Biochemist: This site on a TnsA endonuclease N-terminal domain-containing protein from Alphaproteobacteria mixes hydrophobic patches, exposed backbone and charged side chains. How does a nanobody cover the first while satisfying the others?

The target: MIHWESQIERDMIKLLEFDPAVLRYAEQPTPMKYLQNGKQRQYTPDFLVETRSGLSVIEVKPAAHLTKEPFCSLLPVIREYYDGQNIPFSVMTDVEIRREPRLANISLILRYQRQNVSLLKIHKVLDLLVLSPCAADELLDQLRSTELTFFDLCAMIAKGLLWTDIDQKFDAKSILYRPDGG

The starting nanobody: QVQLQESGGGLVQAGSSLRLACAATGSSVSSYNMGWYRQAPGKQRGMVAIIYRDGSTNYADSVKGRFTISRDNAKNTVYLQMNSLKPEDTATYYCHALRVSWIFGDGDNKDYWGQGTQVTVSS

Structural biologist: Every structure and binding outcome here is predicted, not measured. Numbering is sequential along each chain, not by an antibody scheme. Initially, the binder's CDR3 lays Trp102, Ile103 and Phe104 on hydrophobic surface while their backbone hydrogen-bonds to target Asp19.

Biochemist: What does Leu98Ile do in CDR3?

Structural biologist: It is predicted to be beneficial, and this design becomes the parent. Both isomers touch target Leu161 and Pro179, so local contacts hardly explain the gain, though binder Asp111 adds a backbone hydrogen bond to target Gly182.

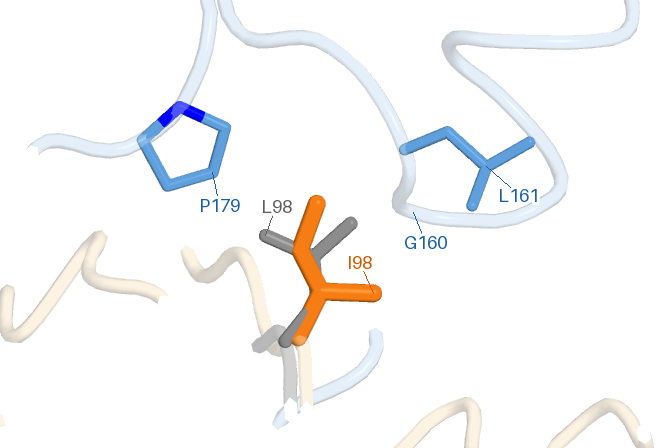
Leu98Ile near target Leu161 and Pro179, with the old side chain gray, the new orange and target residues blue. Throughout, dashed lines are the polar contacts of just the one model drawn; the text counts only contacts that most of the models share.

Biochemist: And Asn33Leu in CDR1, with Phe104Trp?

Structural biologist: The calculation strongly disfavors the pair, finding no reliable pose. Leucine cannot reproduce Asn33's hydrogen bonds to the backbone of target Lys159 and Gly160. Tryptophan may also crowd Phe104's place among target Met12, Leu15, Leu16 and Val22.

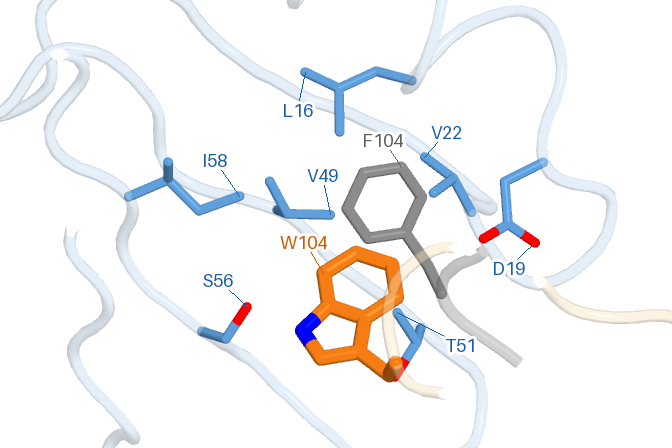
Phe104Trp near target Leu16, Asp19 and Val22.

Biochemist: What about reversing a CDR3 charge with Lys110Glu?

Structural biologist: That is predicted to be neutral, so the parent stays. Glutamate forms a salt bridge with target Arg52, but losing lysine's contacts with target Asp180 through Gly182, and binder Asp111's hydrogen bonds there, may offset it.

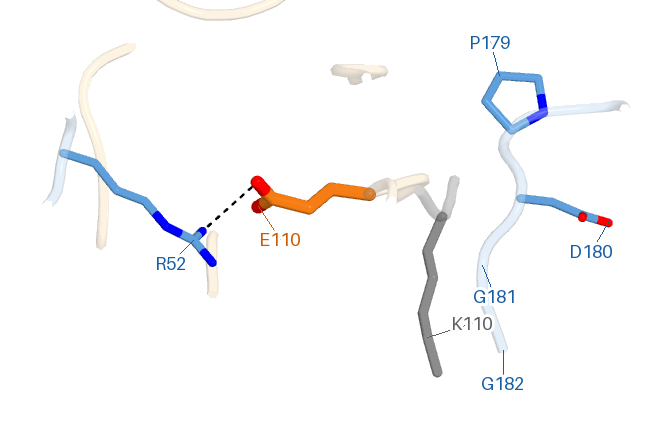
Lys110Glu with target Arg52 and Asp180.

Biochemist: Arg53Lys keeps the charge in CDR2. How does it fare?

Structural biologist: It is strongly disfavored by the calculation. Lysine still touches target Pro20 and bonds to its backbone, even adding a bond to Val22. Binder Asn109 and Asp111 each lose a contact, but that scarcely explains such a penalty.

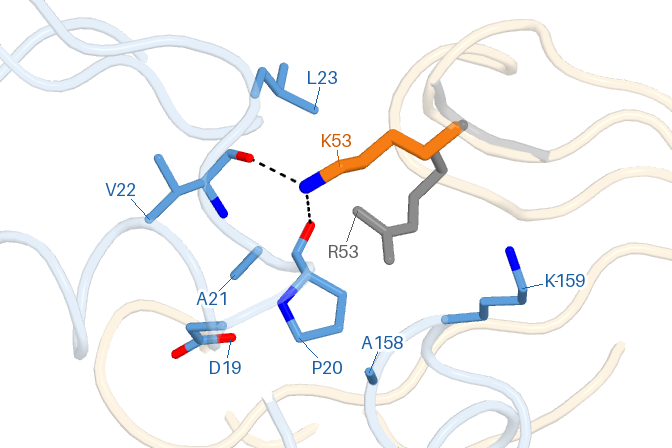
Arg53Lys beside target Pro20 and Val22.

Biochemist: Suppose Val100Leu accompanies Lys110Glu?

Structural biologist: This design is favored and becomes the parent. Leu100 trades valine's contact with target Trp163 for Pro179 and bonds backbone to backbone with Ala21, while Glu110 pairs with target Arg52. Since Lys110Glu alone is neutral, leucine probably contributes, alone or in combination.

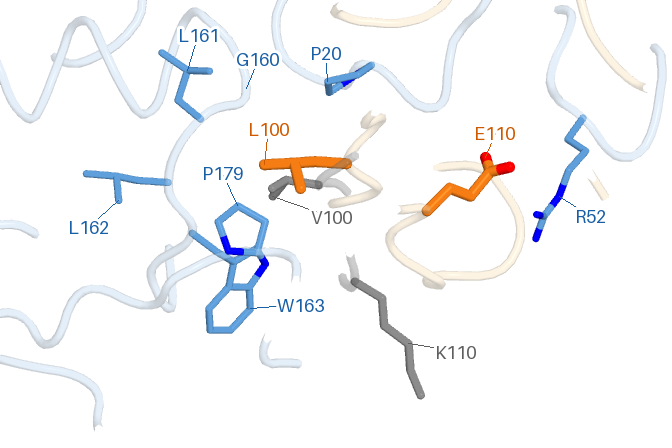
Val100Leu and Lys110Glu with target Arg52, Gly160 and Pro179.

Biochemist: How about Arg99Ile, Ile103Tyr and Gly105Tyr in CDR3?

Structural biologist: They are predicted to be highly deleterious, leaving the binder's placement uncertain. In the parent, Arg99 lies against target Pro20 and Leu23, Ile103 against Leu15 and Arg102, and Gly105 grazes Ala21. The tyrosines may be too bulky there.

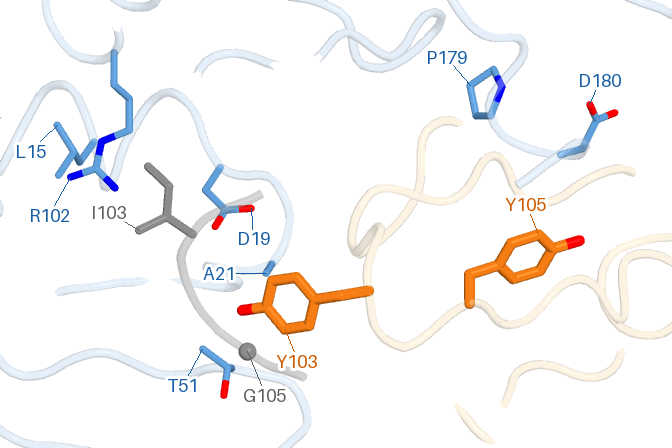
Ile103Tyr and Gly105Tyr overlaid on the parent's pose, near target Leu15, Ala21 and Arg102.

Biochemist: And Asn58Leu in CDR2, with Trp102Arg?

Structural biologist: The calculation heavily disfavors them, and the pose shifts. Arg102 keeps target Phe18 and Pro20 but loses Ile157, Trp163 and Ile166, plausibly because charge suits that hydrophobic patch poorly. Leu58 gives up asparagine's hydrogen bond to target Val117 and moves from Leu119 to Leu126.

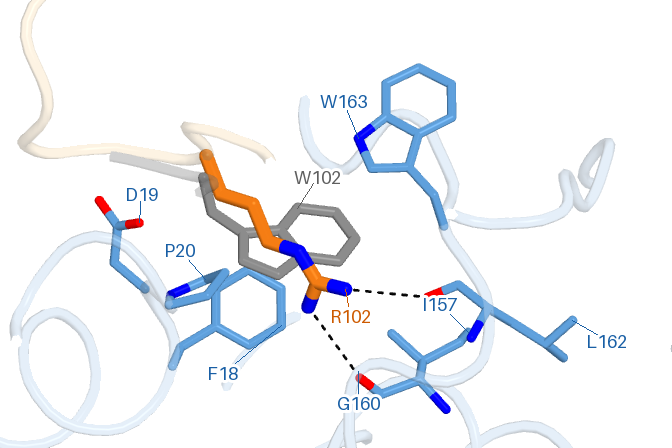
Trp102Arg among target Phe18, Ile157 and Trp163.

Biochemist: What of Leu100Tyr, Trp102Tyr and Gly107Pro?

Structural biologist: Together they are strongly disfavored. Tyr100 touches more of the target but loses the backbone bond to Ala21, and Tyr102 no longer reaches target Ile157. Position 107 makes no lasting contact either way, though proline could restrict the loop.

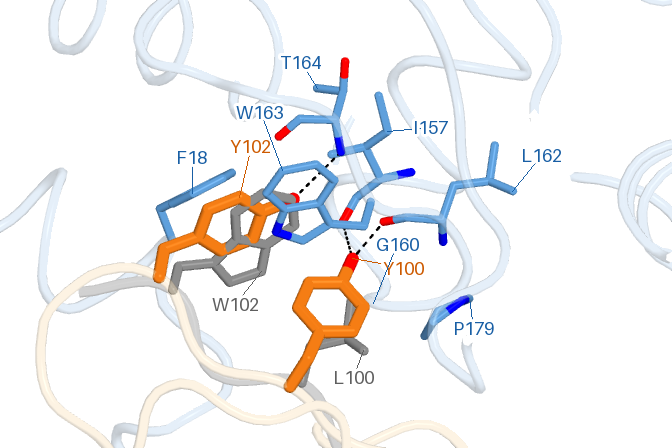
Trp102Tyr and Leu100Tyr with target Phe18, Leu162 and Trp163.

Biochemist: Take Arg53Leu, Trp102Ile and Phe104Ala.

Structural biologist: The prediction is severely deleterious, with no dependable complex. Removing both aromatic side chains probably underfills their hydrophobic sites, and leucine cannot supply Arg53's hydrogen bond to the backbone of target Val22.

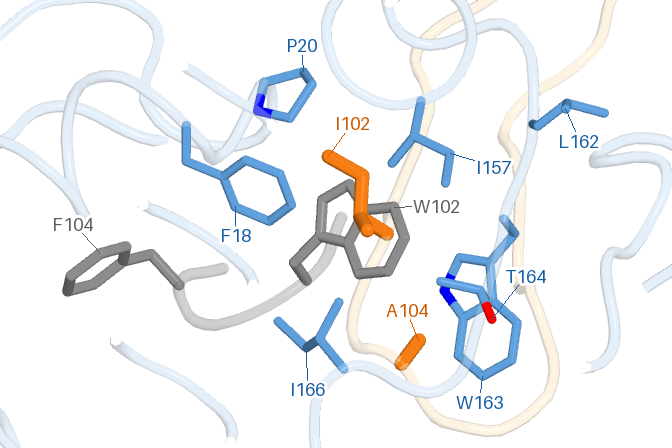
Trp102Ile and Phe104Ala overlaid on the parent's pose, with target Phe18, Pro20 and Trp163.

Biochemist: And Asn58Lys, Ser101Ala and Phe104Thr?

Structural biologist: These are sharply disfavored too, without a convincing pose. Ser101 only brushes the target, so likelier causes are replacing Phe104's ring with a small polar group or disturbing Asn58's bond to target Val117.

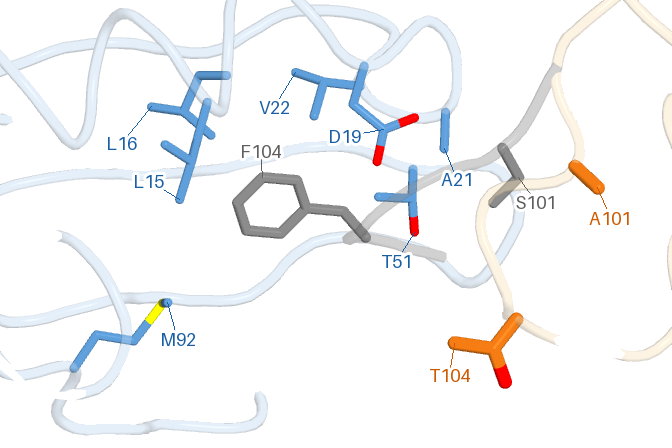
Phe104Thr and Ser101Ala overlaid on the parent's pose, near target Leu15, Leu16 and Ala21.

Biochemist: What happens with Ile50Val in CDR2 and Leu100Arg?

Structural biologist: They are predicted to be very deleterious, and no clear pose emerges. Valine shortens a side chain resting on target Leu119, while arginine brings charge to leucine's place against target Gly160 and Pro179. Either could be responsible.

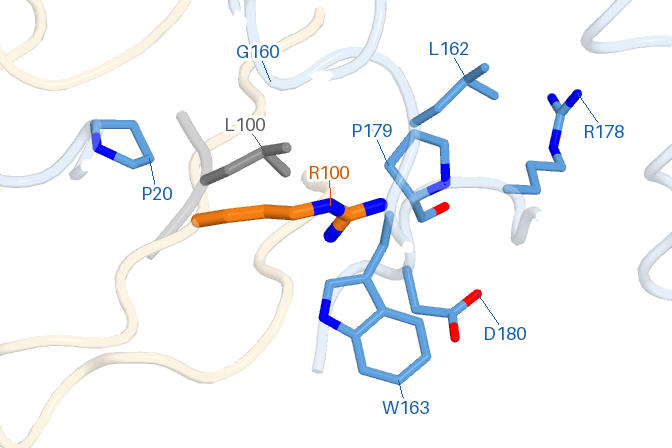
Leu100Arg near target Gly160, Arg178 and Pro179.

Biochemist: How do Tyr52Trp in CDR2 and Asp111Tyr in CDR3 fare?

Structural biologist: The calculation strongly disfavors them and cannot place the binder reliably. Replacing Asp111 removes a like charge near target Asp180, but added bulk there, or where Tyr52 meets target Lys159 and Leu161, may outweigh any relief.

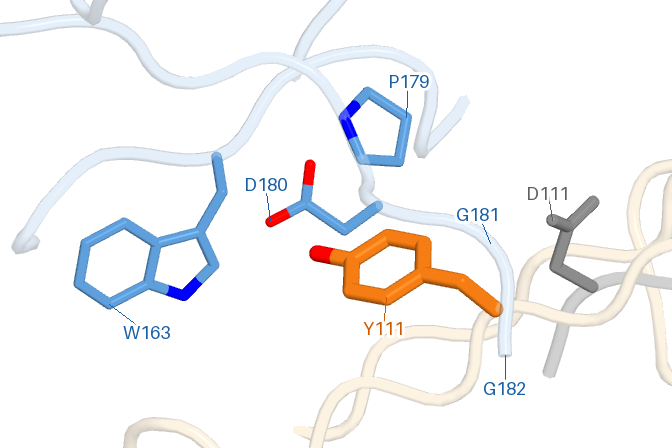
Asp111Tyr near target Pro179 and Asp180.

Biochemist: And Tyr52Phe with Asp54Asn, both in CDR2?

Structural biologist: Again the prediction is highly deleterious, with no trustworthy pose. Phenylalanine retains the ring that meets target Lys159 and Leu161, and Asp54 has no persistent target contact, so the contacts leave this unexplained.

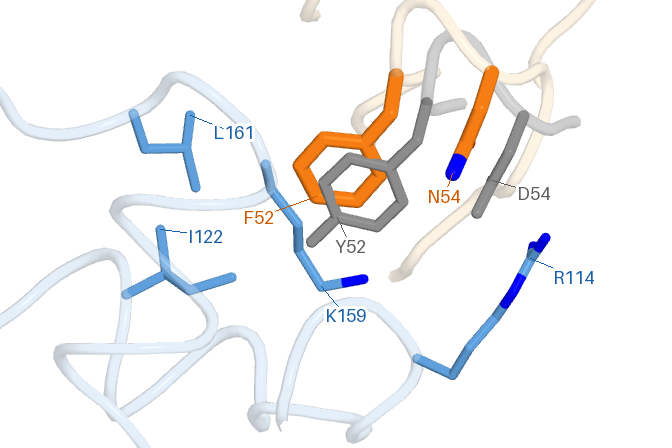
Tyr52Phe and Asp54Asn with target Lys159 and Leu161.

Biochemist: What about Ile103His with Phe104Trp?

Structural biologist: This pair is heavily disfavored, its placement unresolved. Histidine puts polarity where isoleucine meets target Leu15. Both designs containing Trp104 fare badly, suggesting limited room, although neither isolates that substitution.

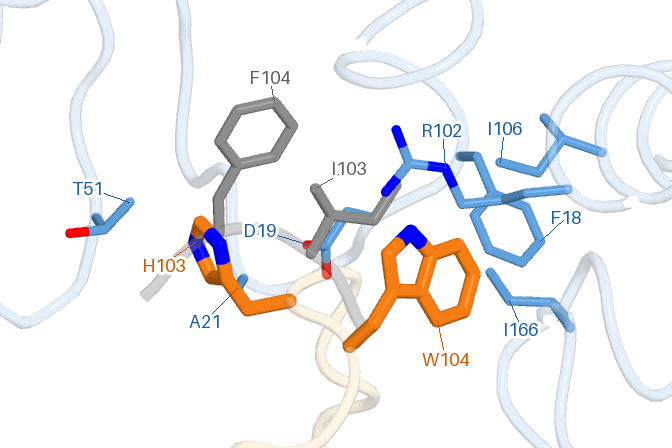
Phe104Trp and Ile103His overlaid on the parent's pose, near target Asp19, Thr51 and Arg102.

Biochemist: And Ile98Val, Ser101Thr and Ile103Leu?

Structural biologist: They are predicted to be deleterious, though less severely. Val98 and Leu103 keep their predecessors' contacts, and Thr101 settles against target Ala21. Binder Leu100 loses its backbone bond to that alanine, which may outweigh new CDR2 bonds to target Lys159.

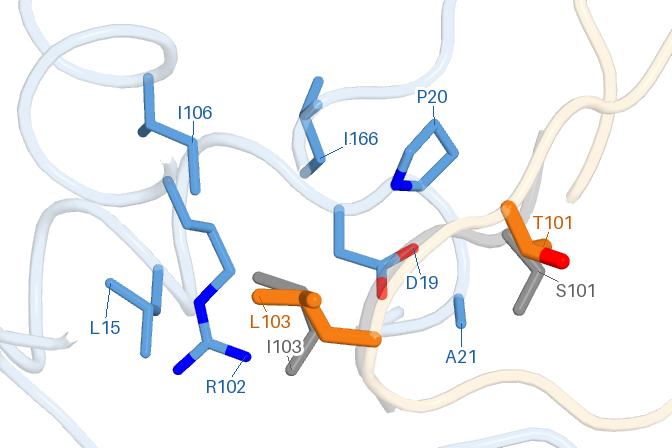
Ile103Leu and Ser101Thr with target Leu15, Ala21 and Arg102.

Biochemist: What do Ile98Leu, Leu100Ile and Trp102Phe give?

Structural biologist: A design favored by the calculation, and the new parent. Leu98 adds target Leu161, Ile100 adds Pro20, and Phe102 keeps tryptophan's hydrophobic partners. Binder Ser101's backbone also gains a hydrogen bond to target Trp163. The loop may sit more snugly, but no single substitution can claim the credit.

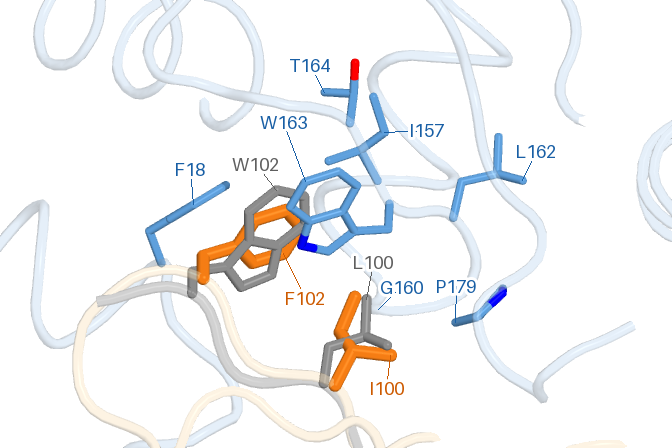
Trp102Phe and Leu100Ile with target Phe18, Ile157 and Trp163.

Biochemist: What does Glu110Gly do?

Structural biologist: It is disfavored, so glutamate stays. The salt bridge to target Arg52 disappears, and glycine merely skims Pro179. That suggests the charge pair is useful in this parent, though added flexibility could also cost something.

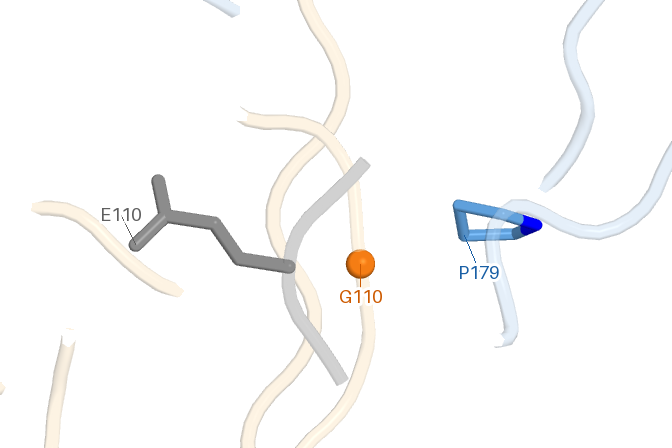
Glu110Gly near target Pro179, with the parent overlaid on the new pose.

Biochemist: And Ile100Leu alone?

Structural biologist: It is predicted to be neutral, and the parent stands. Leucine exchanges target Pro20 for Leu162 and Trp163, keeping Gly160, Pro179 and the Ala21 backbone bond. Either isomer appears to fit.

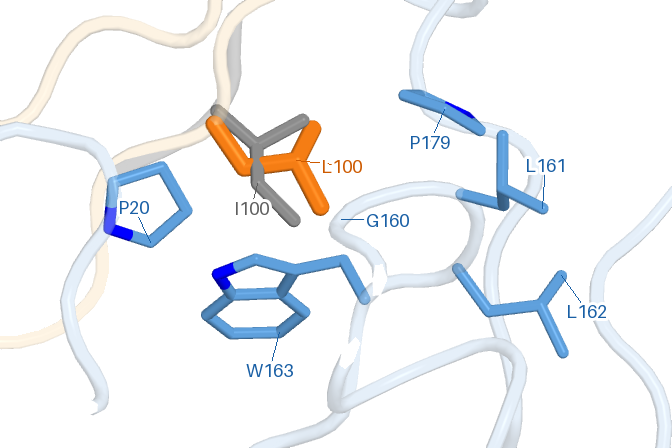
Ile100Leu among target Pro20, Gly160 and Pro179.

Biochemist: Which design is best overall?

Structural biologist: The one carrying Val100Ile, Trp102Phe and Lys110Glu, which the calculation strongly favors over the start: QVQLQESGGGLVQAGSSLRLACAATGSSVSSYNMGWYRQAPGKQRGMVAIIYRDGSTNYADSVKGRFTISRDNAKNTVYLQMNSLKPEDTATYYCHALRISFIFGDGDNEDYWGQGTQVTVSS

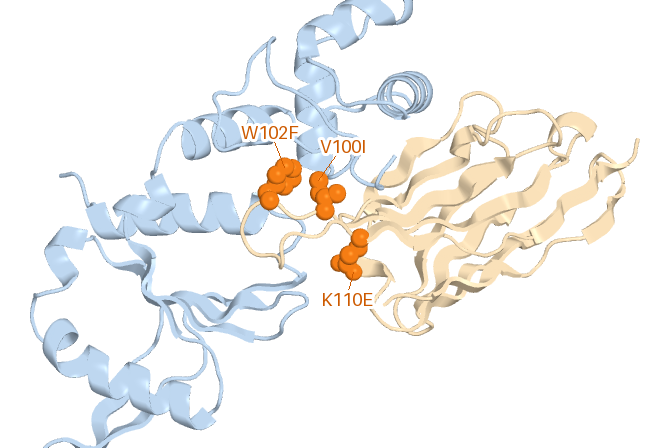
The final complex, target pale blue and binder pale orange, with side chains that differ from the start as orange spheres.

Biochemist: So what does this target want from a binder?

Structural biologist: The predictions favor a hydrophobic CDR3 whose backbone bonds to target Asp19 and Ala21. On the binder, that means leucine or isoleucine at 98 and 100, phenylalanine or tryptophan at 102, isoleucine at 103 and phenylalanine at 104, with Asp106 and Glu110 facing target Arg52.

They also favor keeping binder Asn33 and Asn58 for bonding to target backbone, Met47 and Ile50 against target Leu119, and CDR2's Tyr52 and Arg53. Designs that bring charge into the hydrophobic patches, enlarge or shrink Phe104, or crowd the loop with tyrosines are disfavored, though those warnings rest on combined substitutions. Arg53Lys is disfavored on its own, so matching the charge there is not enough.